# Sixteen-free guesswork aside: a nanobody meets an acyl carrier protein

The surface this nanobody covers is a helical patch rich in methionine, bordered by loops that carry both hydrophobic and acidic side chains. It belongs to an acyl carrier protein from an unclassified Roseateles bacterium. All the structures and binding effects described here are computed, and none has been measured.

Target sequence: MTETSSTLREILAEAMGINTSGFGAHTLLLGVVPELDSMSVMEVVMALEQRFEIDLADDELDASVFVSFGSLERYLLRRLQMGNKAALA

Starting nanobody: QVQLVETGGGLVQAGGSLRLSCAASGNSISNYTIGWYRQAPGKQRELVAAIDSGGNTRYADSVQGRFTISRDNAKNAVYLQMNSLTPEDTAVYFCNAFYLALGGNPIFKRYWGQGTQVTVSS

Backbone model:
Amino acid sequence: MTETSSTLREILAEAMGINTSGFGAHTLLLGVVPELDSMSVMEVVMALEQRFEIDLADDELDASVFVSFGSLERYLLRRLQMGNKAALA
Amino acid sequence: QVQLVETGGGLVQAGGSLRLSCAASGNSISNYTIGWYRQAPGKQRELVAAIDSGGNTRYADSVQGRFTISRDNAKNAVYLQMNSLTPEDTAVYFCNAFYLALGGNPIFKRYWGQGTQVTVSS
Repeated sequence: MTETSSTLREILAEAMGINTSGFGAHTLLLGVVPELDSMSVMEVVMALEQRFEIDLADDELDASVFVSFGSLERYLLRRLQMGNKAALA
Repeated sequence: QVQLVETGGGLVQAGGSLRLSCAASGNSISNYTIGWYRQAPGKQRELVAAIDSGGNTRYADSVQGRFTISRDNAKNAVYLQMNSLTPEDTAVYFCNAFYLALGGNPIFKRYWGQGTQVTVSS
């Protein structure tokens, strides 16, 4: 739907080696998509940092973020808003 | 919880080798996926190499064939052997320990070391 959503699908596809063009807000991820494991999660986090120019080194990530495509998308949008707010301050 | 300390950094001439160590304390890292990251001045942090609890490894294209990640669970440590170094490898190198447990209540834990400087002179 949005450019953020399209970029997120690309990140997931590259990290997991699967087709994500059909992923939507209700698509379940962690524990459902077998290609989403510790190695691919590490790759997803790095790609988020690089593609969106954010720092995710802190411990705010938890398992709830990866429950669904929608939850991951909401987390990402929140982080982008925080980054914009910090830059304006 | 888990504390990570990187050692083995330093100044080395191009073409040389270094071996980095990531020593963990506070808890065992045998079930963790361990990543070596690096950050050069003015650049974003990048994943260089990773090794999971089963011993499977992955490498960034820029270091494939030159760097080797390994683990020694008895010493609670992970190593990065860096060969054929070039000035482009100059960076602060960080160890990261990532724990993911699947099940009814999935668990994420991440820990970072403070980093060790690697400087490769031409």

Residues are numbered sequentially along each chain, without an antibody numbering scheme. In the starting model, the binder's T33, L47, D52 and F98 gather around the target's S38, M39 and M42, while its CDR3 loop stretches from target L30 to the acidic loop around target D58.

In each round, a script makes one or more swaps in the incumbent, the best design so far, and the result is compared with that incumbent.

## Round 1: What does I51V/F98L do?

Prediction: the pair is computed to be favorable, and this design becomes the incumbent.

In CDR3, F98 lies against the target's S38, V41 and M42. The smaller leucine keeps S38 and M42 but lets go of V41. Position 51, in CDR2, only grazes target M39 with either side chain, and binder T33 gains a contact with that methionine. Leucine may fit the helix more comfortably than a rigid ring, but the two swaps arrive together, so neither can take the credit.

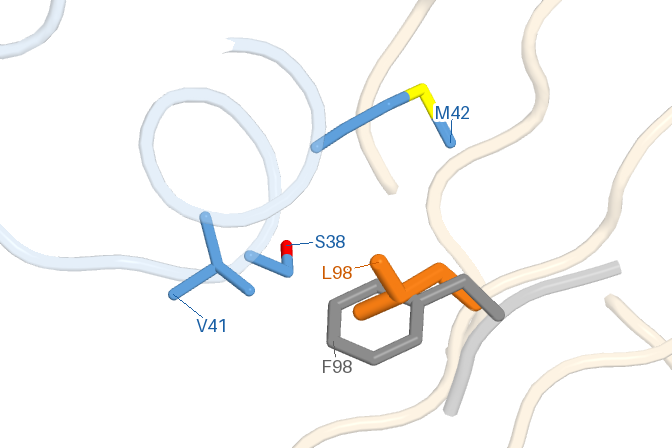
F98L beside target S38, V41 and M42, with the old side chain in gray, the new one in orange and the target's residues in blue. Throughout, dashed lines are the polar contacts of just the one model drawn; the text counts only contacts that most of the models share.

## Round 2: What happens with R110S?

Prediction: the swap is predicted to impair binding severely, so the incumbent stays.

R110, in CDR3, hydrogen-bonds to the backbone of target L56. Serine makes no lasting contact with the target. It is probably too short to reach, and it also lacks a positive charge to complement the nearby target aspartates.

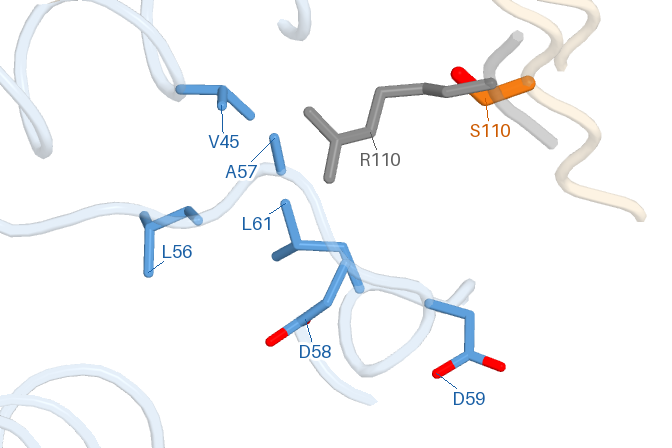
R110S with target L56, A57, D58 and D59.

## Round 3: How does R58I fare?

Prediction: it is predicted to be tolerated, with about the same result as the incumbent, and is not kept.

The binder's R58, in CDR2, forms a salt bridge with target E43, hydrogen-bonds to the backbone of target A15, and rests against M39 and E43. Isoleucine gives up the polar interactions but still touches M39 and E43. Covering that surface may be enough here, since exposed salt bridges often contribute little in water.

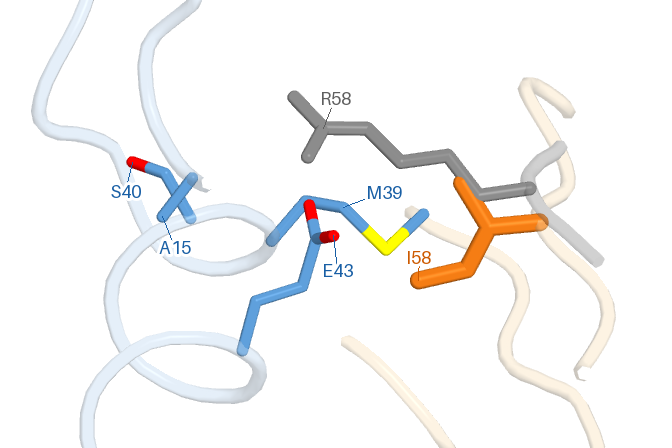
R58I with target A15, M39 and E43.

## Round 4: What comes of L102Y?

Prediction: the predicted effect is roughly neutral, and the incumbent stands.

L102, in CDR3, touches target L30, and tyrosine extends that contact to G31. Binder L98 and L100 pick up target V41, and the L100 backbone gains a hydrogen bond to target S38. Meanwhile, binder T33 loses its hydrogen bond to S38 and binder F108 loses V41. There seems to be room for a ring, but no net reward.

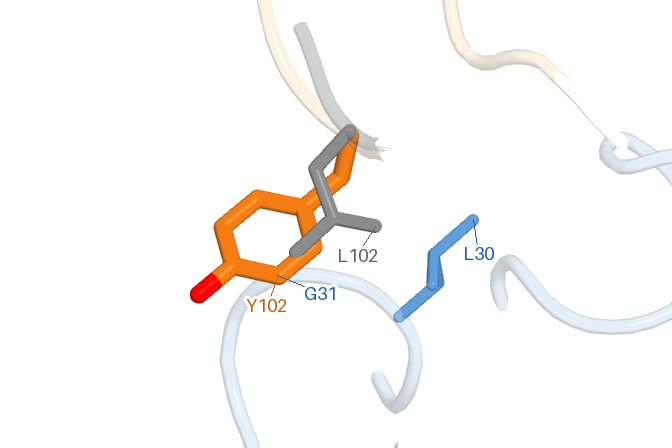
L102Y beside target L30 and G31.

## Round 5: What does R110D do?

Prediction: the swap is computed to be strongly unfavorable and is discarded.

The hydrogen bond to the target's L56 backbone disappears, and aspartate finds no stable partner. Binder P106 gains a contact with target L30, evidently without compensating. A negative charge is a poor match for an acidic loop, but neutral serine also fared badly, so losing arginine may be explanation enough.

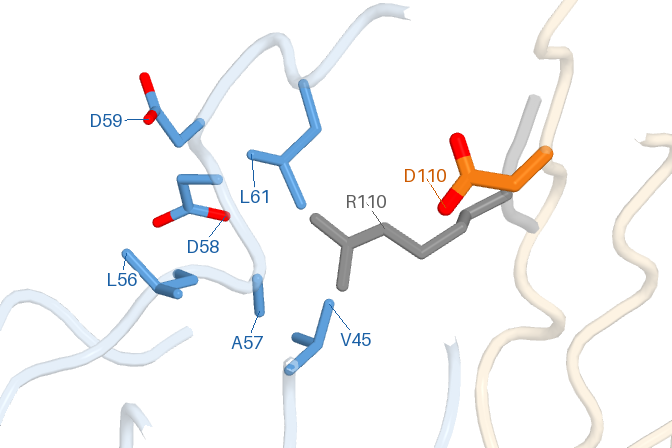
R110D with target L56, A57, D58 and D59.

## Round 6: What is the effect of D52P?

Prediction: it is predicted to diminish binding, so D52 remains.

Both side chains at this CDR2 position lie against target M39, and binder L98 even gains target V41. The contacts do not explain the decline. Proline restricts the backbone and removes its amide hydrogen, which might disturb the loop.

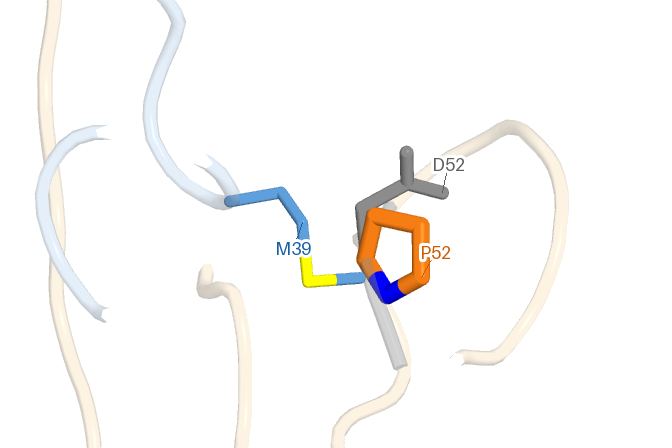
D52P beside target M39.

## Round 7: What happens with R58Q/F108P?

Prediction: the pair is predicted to be highly damaging and is dropped.

The model no longer places the binder on the target with confidence, so there are no new contacts to interpret. In the incumbent, CDR3's F108 covers target V41, L61, D62 and A63, while binder R58 pairs with target E43. Since isoleucine was tolerated at 58, trading a broad aromatic ring for proline is the likelier cause, though this round cannot separate the two.

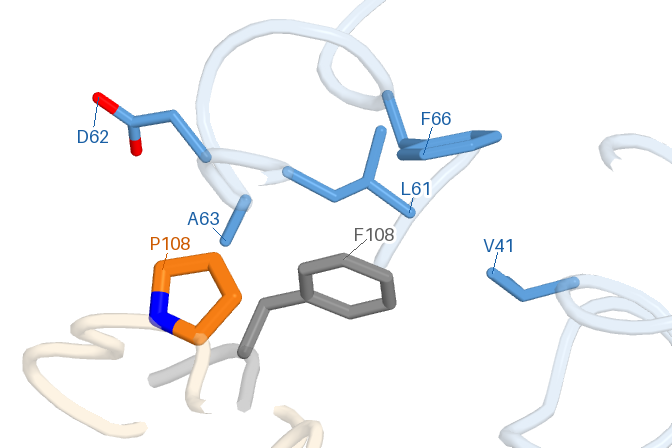
F108P with target V41, L61, D62, A63 and F66.

## Round 8: How does L98Y/L102I fare?

Prediction: the predicted effect is strongly negative, and neither swap is kept.

Tyrosine at 98 still touches target S38 and M42, and isoleucine at 102 still touches target L30. Binder A50 gains target M42 and binder P106 gains L30, while binder T33 loses target M39. These modest changes do not account for so large a drop. A hydroxyl crowded against the helix or a branched side chain straining CDR3 could contribute, but neither is tested alone.

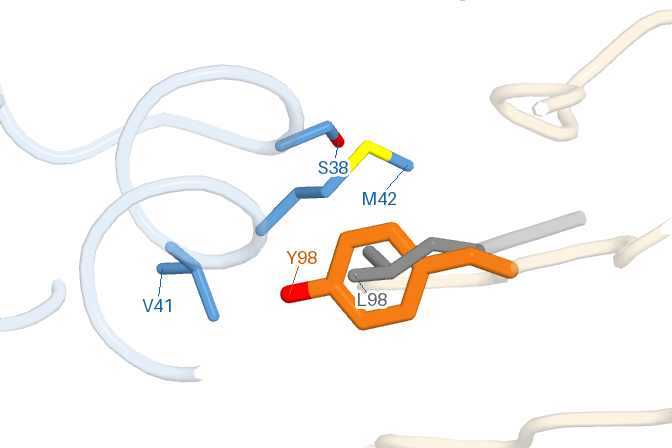
L98Y beside target S38, V41 and M42.

## Round 9: What comes of T33Q/N56Y?

Prediction: the pair is predicted to impair binding greatly, leaving the incumbent in place.

In CDR1, glutamine keeps threonine's hydrogen bond to target S38 and adds one to the backbone of M39, but loses M42. Binder position 56, in CDR2, merely brushes M39 before and after.

The framework contacts also shift. Binder L47 leaves target M42 and M46, and binder Q44 loses its hydrogen bond to the target's E49 backbone. Binder R45 picks up M46, and binder N96 and R110 pick up M42. The longer glutamine may push the nanobody out of position, although the tyrosine could share the blame.

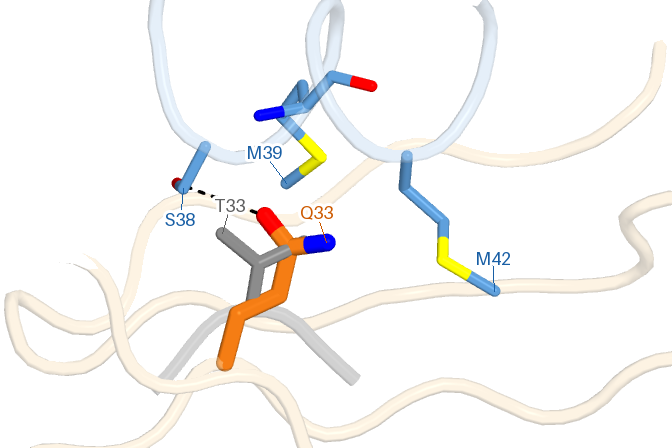
T33Q with target S38, M39 and M42.

## Round 10: What does D52E/L100G do?

Prediction: the combination is computed to be very unfavorable and is set aside.

No reliable bound arrangement emerges. In the incumbent, CDR3's L100 sits against target L30, D37 and S38, and binder D52 touches target M39. Glycine removes a hydrophobic side chain and loosens the loop, while glutamate extends a negative charge farther toward an acidic protein. Either could be costly.

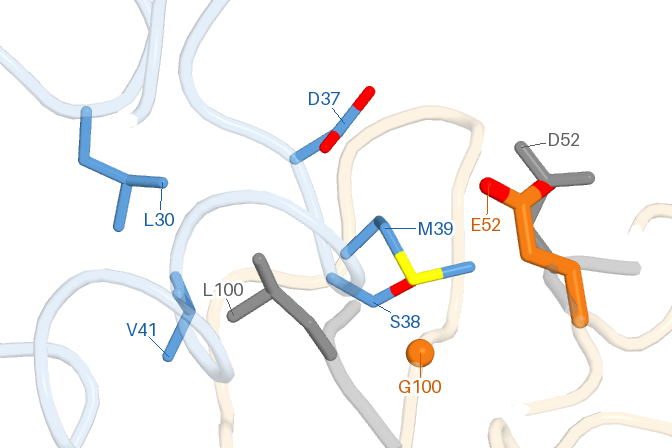
L100G and D52E with target L30, D37, S38, M39 and V41.

## Round 11: What is the effect of L100I/R110A?

Prediction: the pair is predicted to diminish binding sharply and is not carried forward.

Here too, the model cannot settle on a convincing complex. Isoleucine preserves the size and hydrophobicity of L100, which touched target L30, D37 and S38. Alanine cannot supply arginine's side-chain hydrogen bond to target L56. Given rounds 2 and 5, R110A is the stronger suspect.

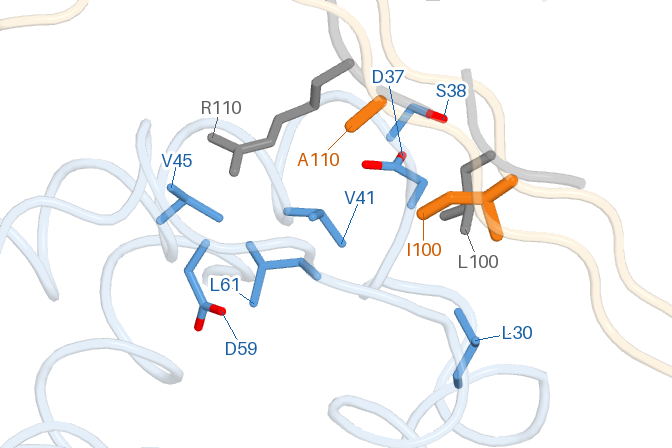
L100I and R110A with target L30, D37, S38, V45, D59 and L61.

## Round 12: What happens with G35Y/R58K?

Prediction: the predicted effect is negative and large, so the incumbent holds.

Binder G35, in CDR1, is scarcely in contact with target M42. Tyrosine presses against it and hydrogen-bonds to the target's S38 backbone, but binder T33 and L47 both lose M42. Lysine at 58 retains the salt bridge to target E43 while giving up target A15 and M39.

The ring may displace better-placed neighbors from the methionine. Lysine's loss of M39, which isoleucine preserved, may also matter.

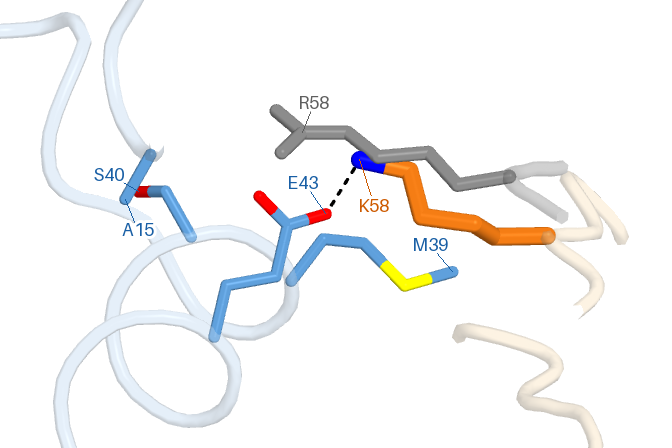
R58K with target A15, M39 and E43.

## Round 13: How does L102A fare?

Prediction: the swap is predicted to improve binding, and it joins the incumbent.

Alanine still reaches target L30. Binder L98 and L100 gain target V41, and L100 trades its packing against target S38 for a backbone hydrogen bond. Binder T33 loses its hydrogen bond to S38, and binder F108 loses V41.

Much the same rearrangement accompanied the neutral tyrosine swap, so these contacts alone do not explain the gain. Perhaps a small side chain lets CDR3 settle with less strain.

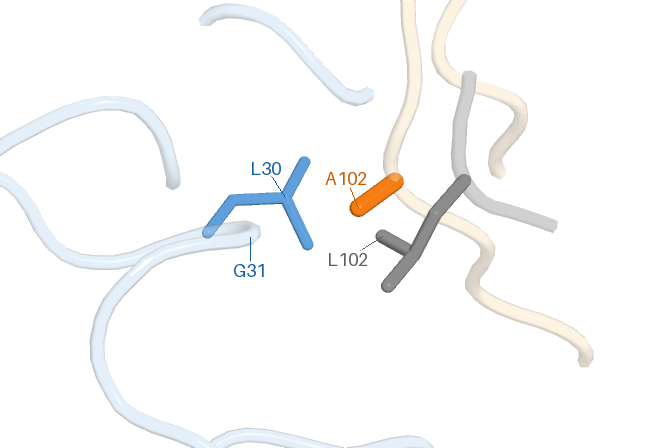
L102A beside target L30 and G31.

## Round 14: What comes of L100I/R110K?

Prediction: the pair is computed to be unfavorable and is not kept.

Isoleucine retains target L30, V41 and the backbone hydrogen bond to S38, loses D37, and adds packing against S38 and F66. Lysine keeps the hydrogen bond to the target's L56 backbone but loses arginine's contact with A57. Elsewhere, binder Y37 gains target M46 and binder P106 loses L30.

A long, positive side chain seems to do part of arginine's job, though perhaps less well than its flat guanidinium group. The pairing leaves that uncertain.

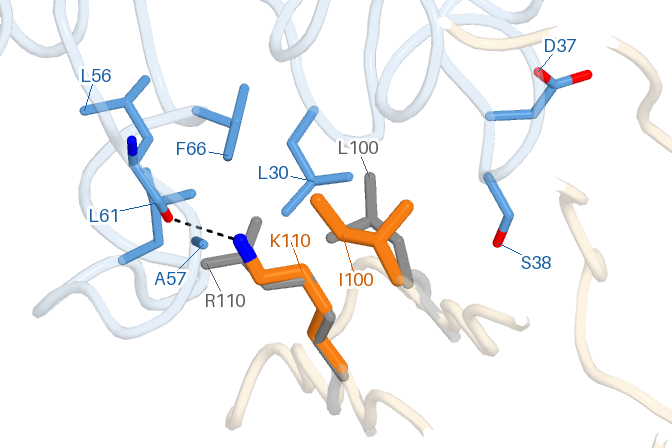
L100I and R110K with target L30, D37, S38, L56, A57 and F66.

## Round 15: What does G35D/N56V do?

Prediction: the swaps are predicted to be severely damaging, and the incumbent is unchanged.

Aspartate at 35 meets target M42, while binder position 56 remains at the fringe of target M39. Binder T33 loses target S38 and M42, and binder Y37 loses M42. Binder A50 gains M42, and binder P106 gains target A63.

As in round 12, a side chain at 35 coincides with neighbors leaving M42. That suggests crowding, here compounded by a charge against a hydrophobic surface, though a role for the valine cannot be excluded.

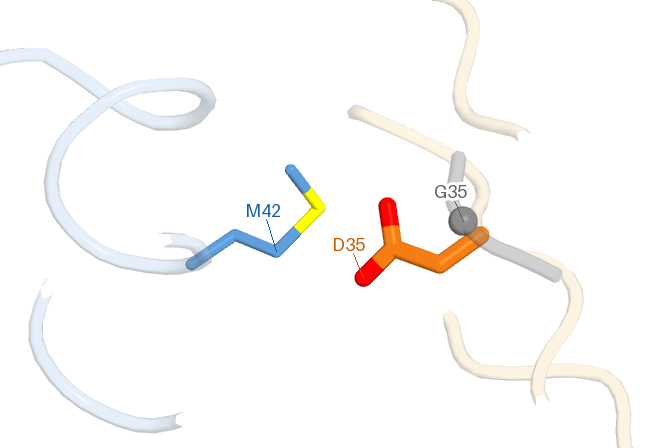
G35D beside target M42.

## Round 16: What happens with T33A/L100I?

Prediction: the pair is predicted to boost binding, and both swaps enter the incumbent.

Alanine at 33 keeps target S38 and M39 but releases M42. Isoleucine at 100 preserves leucine's contacts with target L30, D37 and V41 and its backbone hydrogen bond to S38, and adds packing against S38 and F66. Binder R45 gains a backbone hydrogen bond to target Q50. Binder R58 loses its hydrogen bond to target A15, and binder P106 loses L30.

Isoleucine may fill the hydrophobic patch better, and alanine may ease the approach to the helix, but neither is isolated. The result does suggest that the earlier L100I designs suffered from their swaps at 110.

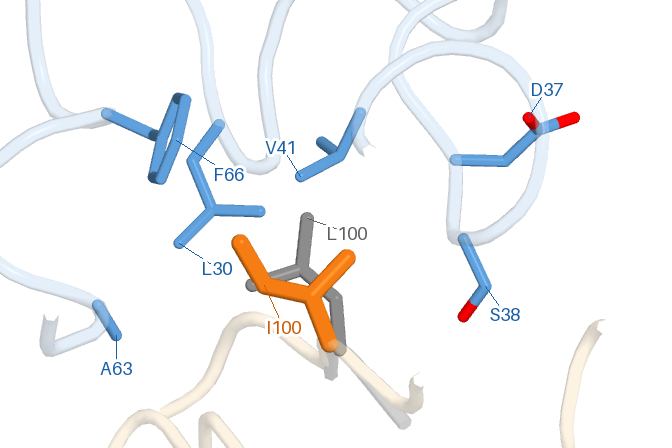
L100I with target L30, D37, S38, V41 and F66.

## What does this target want from a binder?

The best design overall carries T33A/I51V/F98L/L100I/L102A. It is predicted to bind far better than the starting nanobody, and its interface is modelled with confidence.

Final sequence: QVQLVETGGGLVQAGGSLRLSCAASGNSISNYAIGWYRQAPGKQRELVAAVDSGGNTRYADSVQGRFTISRDNAKNAVYLQMNSLTPEDTAVYFCNALYIAAGGNPIFKRYWGQGTQVTVSS

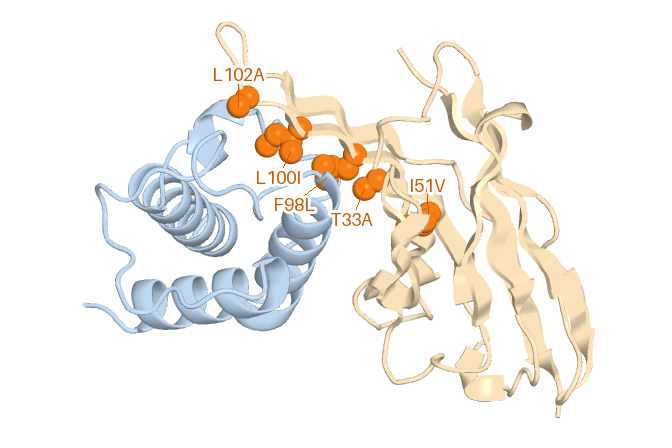
The whole final complex, with the target in pale blue, the binder in pale orange and the side chains that differ from the start as orange spheres.

The predictions favor hydrophobic coverage of the target's helical face and adjoining loops. Binder L47 covers target M42 and M46, binder L98 covers S38, V41 and M42, and binder I100 spans L30 to F66. The ring of binder F108 covers target L61, D62, A63 and F66. Support for these particular side chains comes from contacts and paired swaps.

The clearest preference is for arginine at binder position 110, hydrogen-bonding to the backbone of the target's acidic loop at L56 and A57. Binder position 58 is more forgiving, accepting arginine or isoleucine against target M39 and E43.

Small residues are favored elsewhere: alanine at binder position 102 and, less certainly, alanine at 33 and glycine at 35. The predictions argue against short side chains at 110 and proline at 52. With the caveat that they were tested only in pairs, they also discourage glutamine at 33, tyrosine or aspartate at 35, tyrosine at 98, glycine at 100 and proline at 108.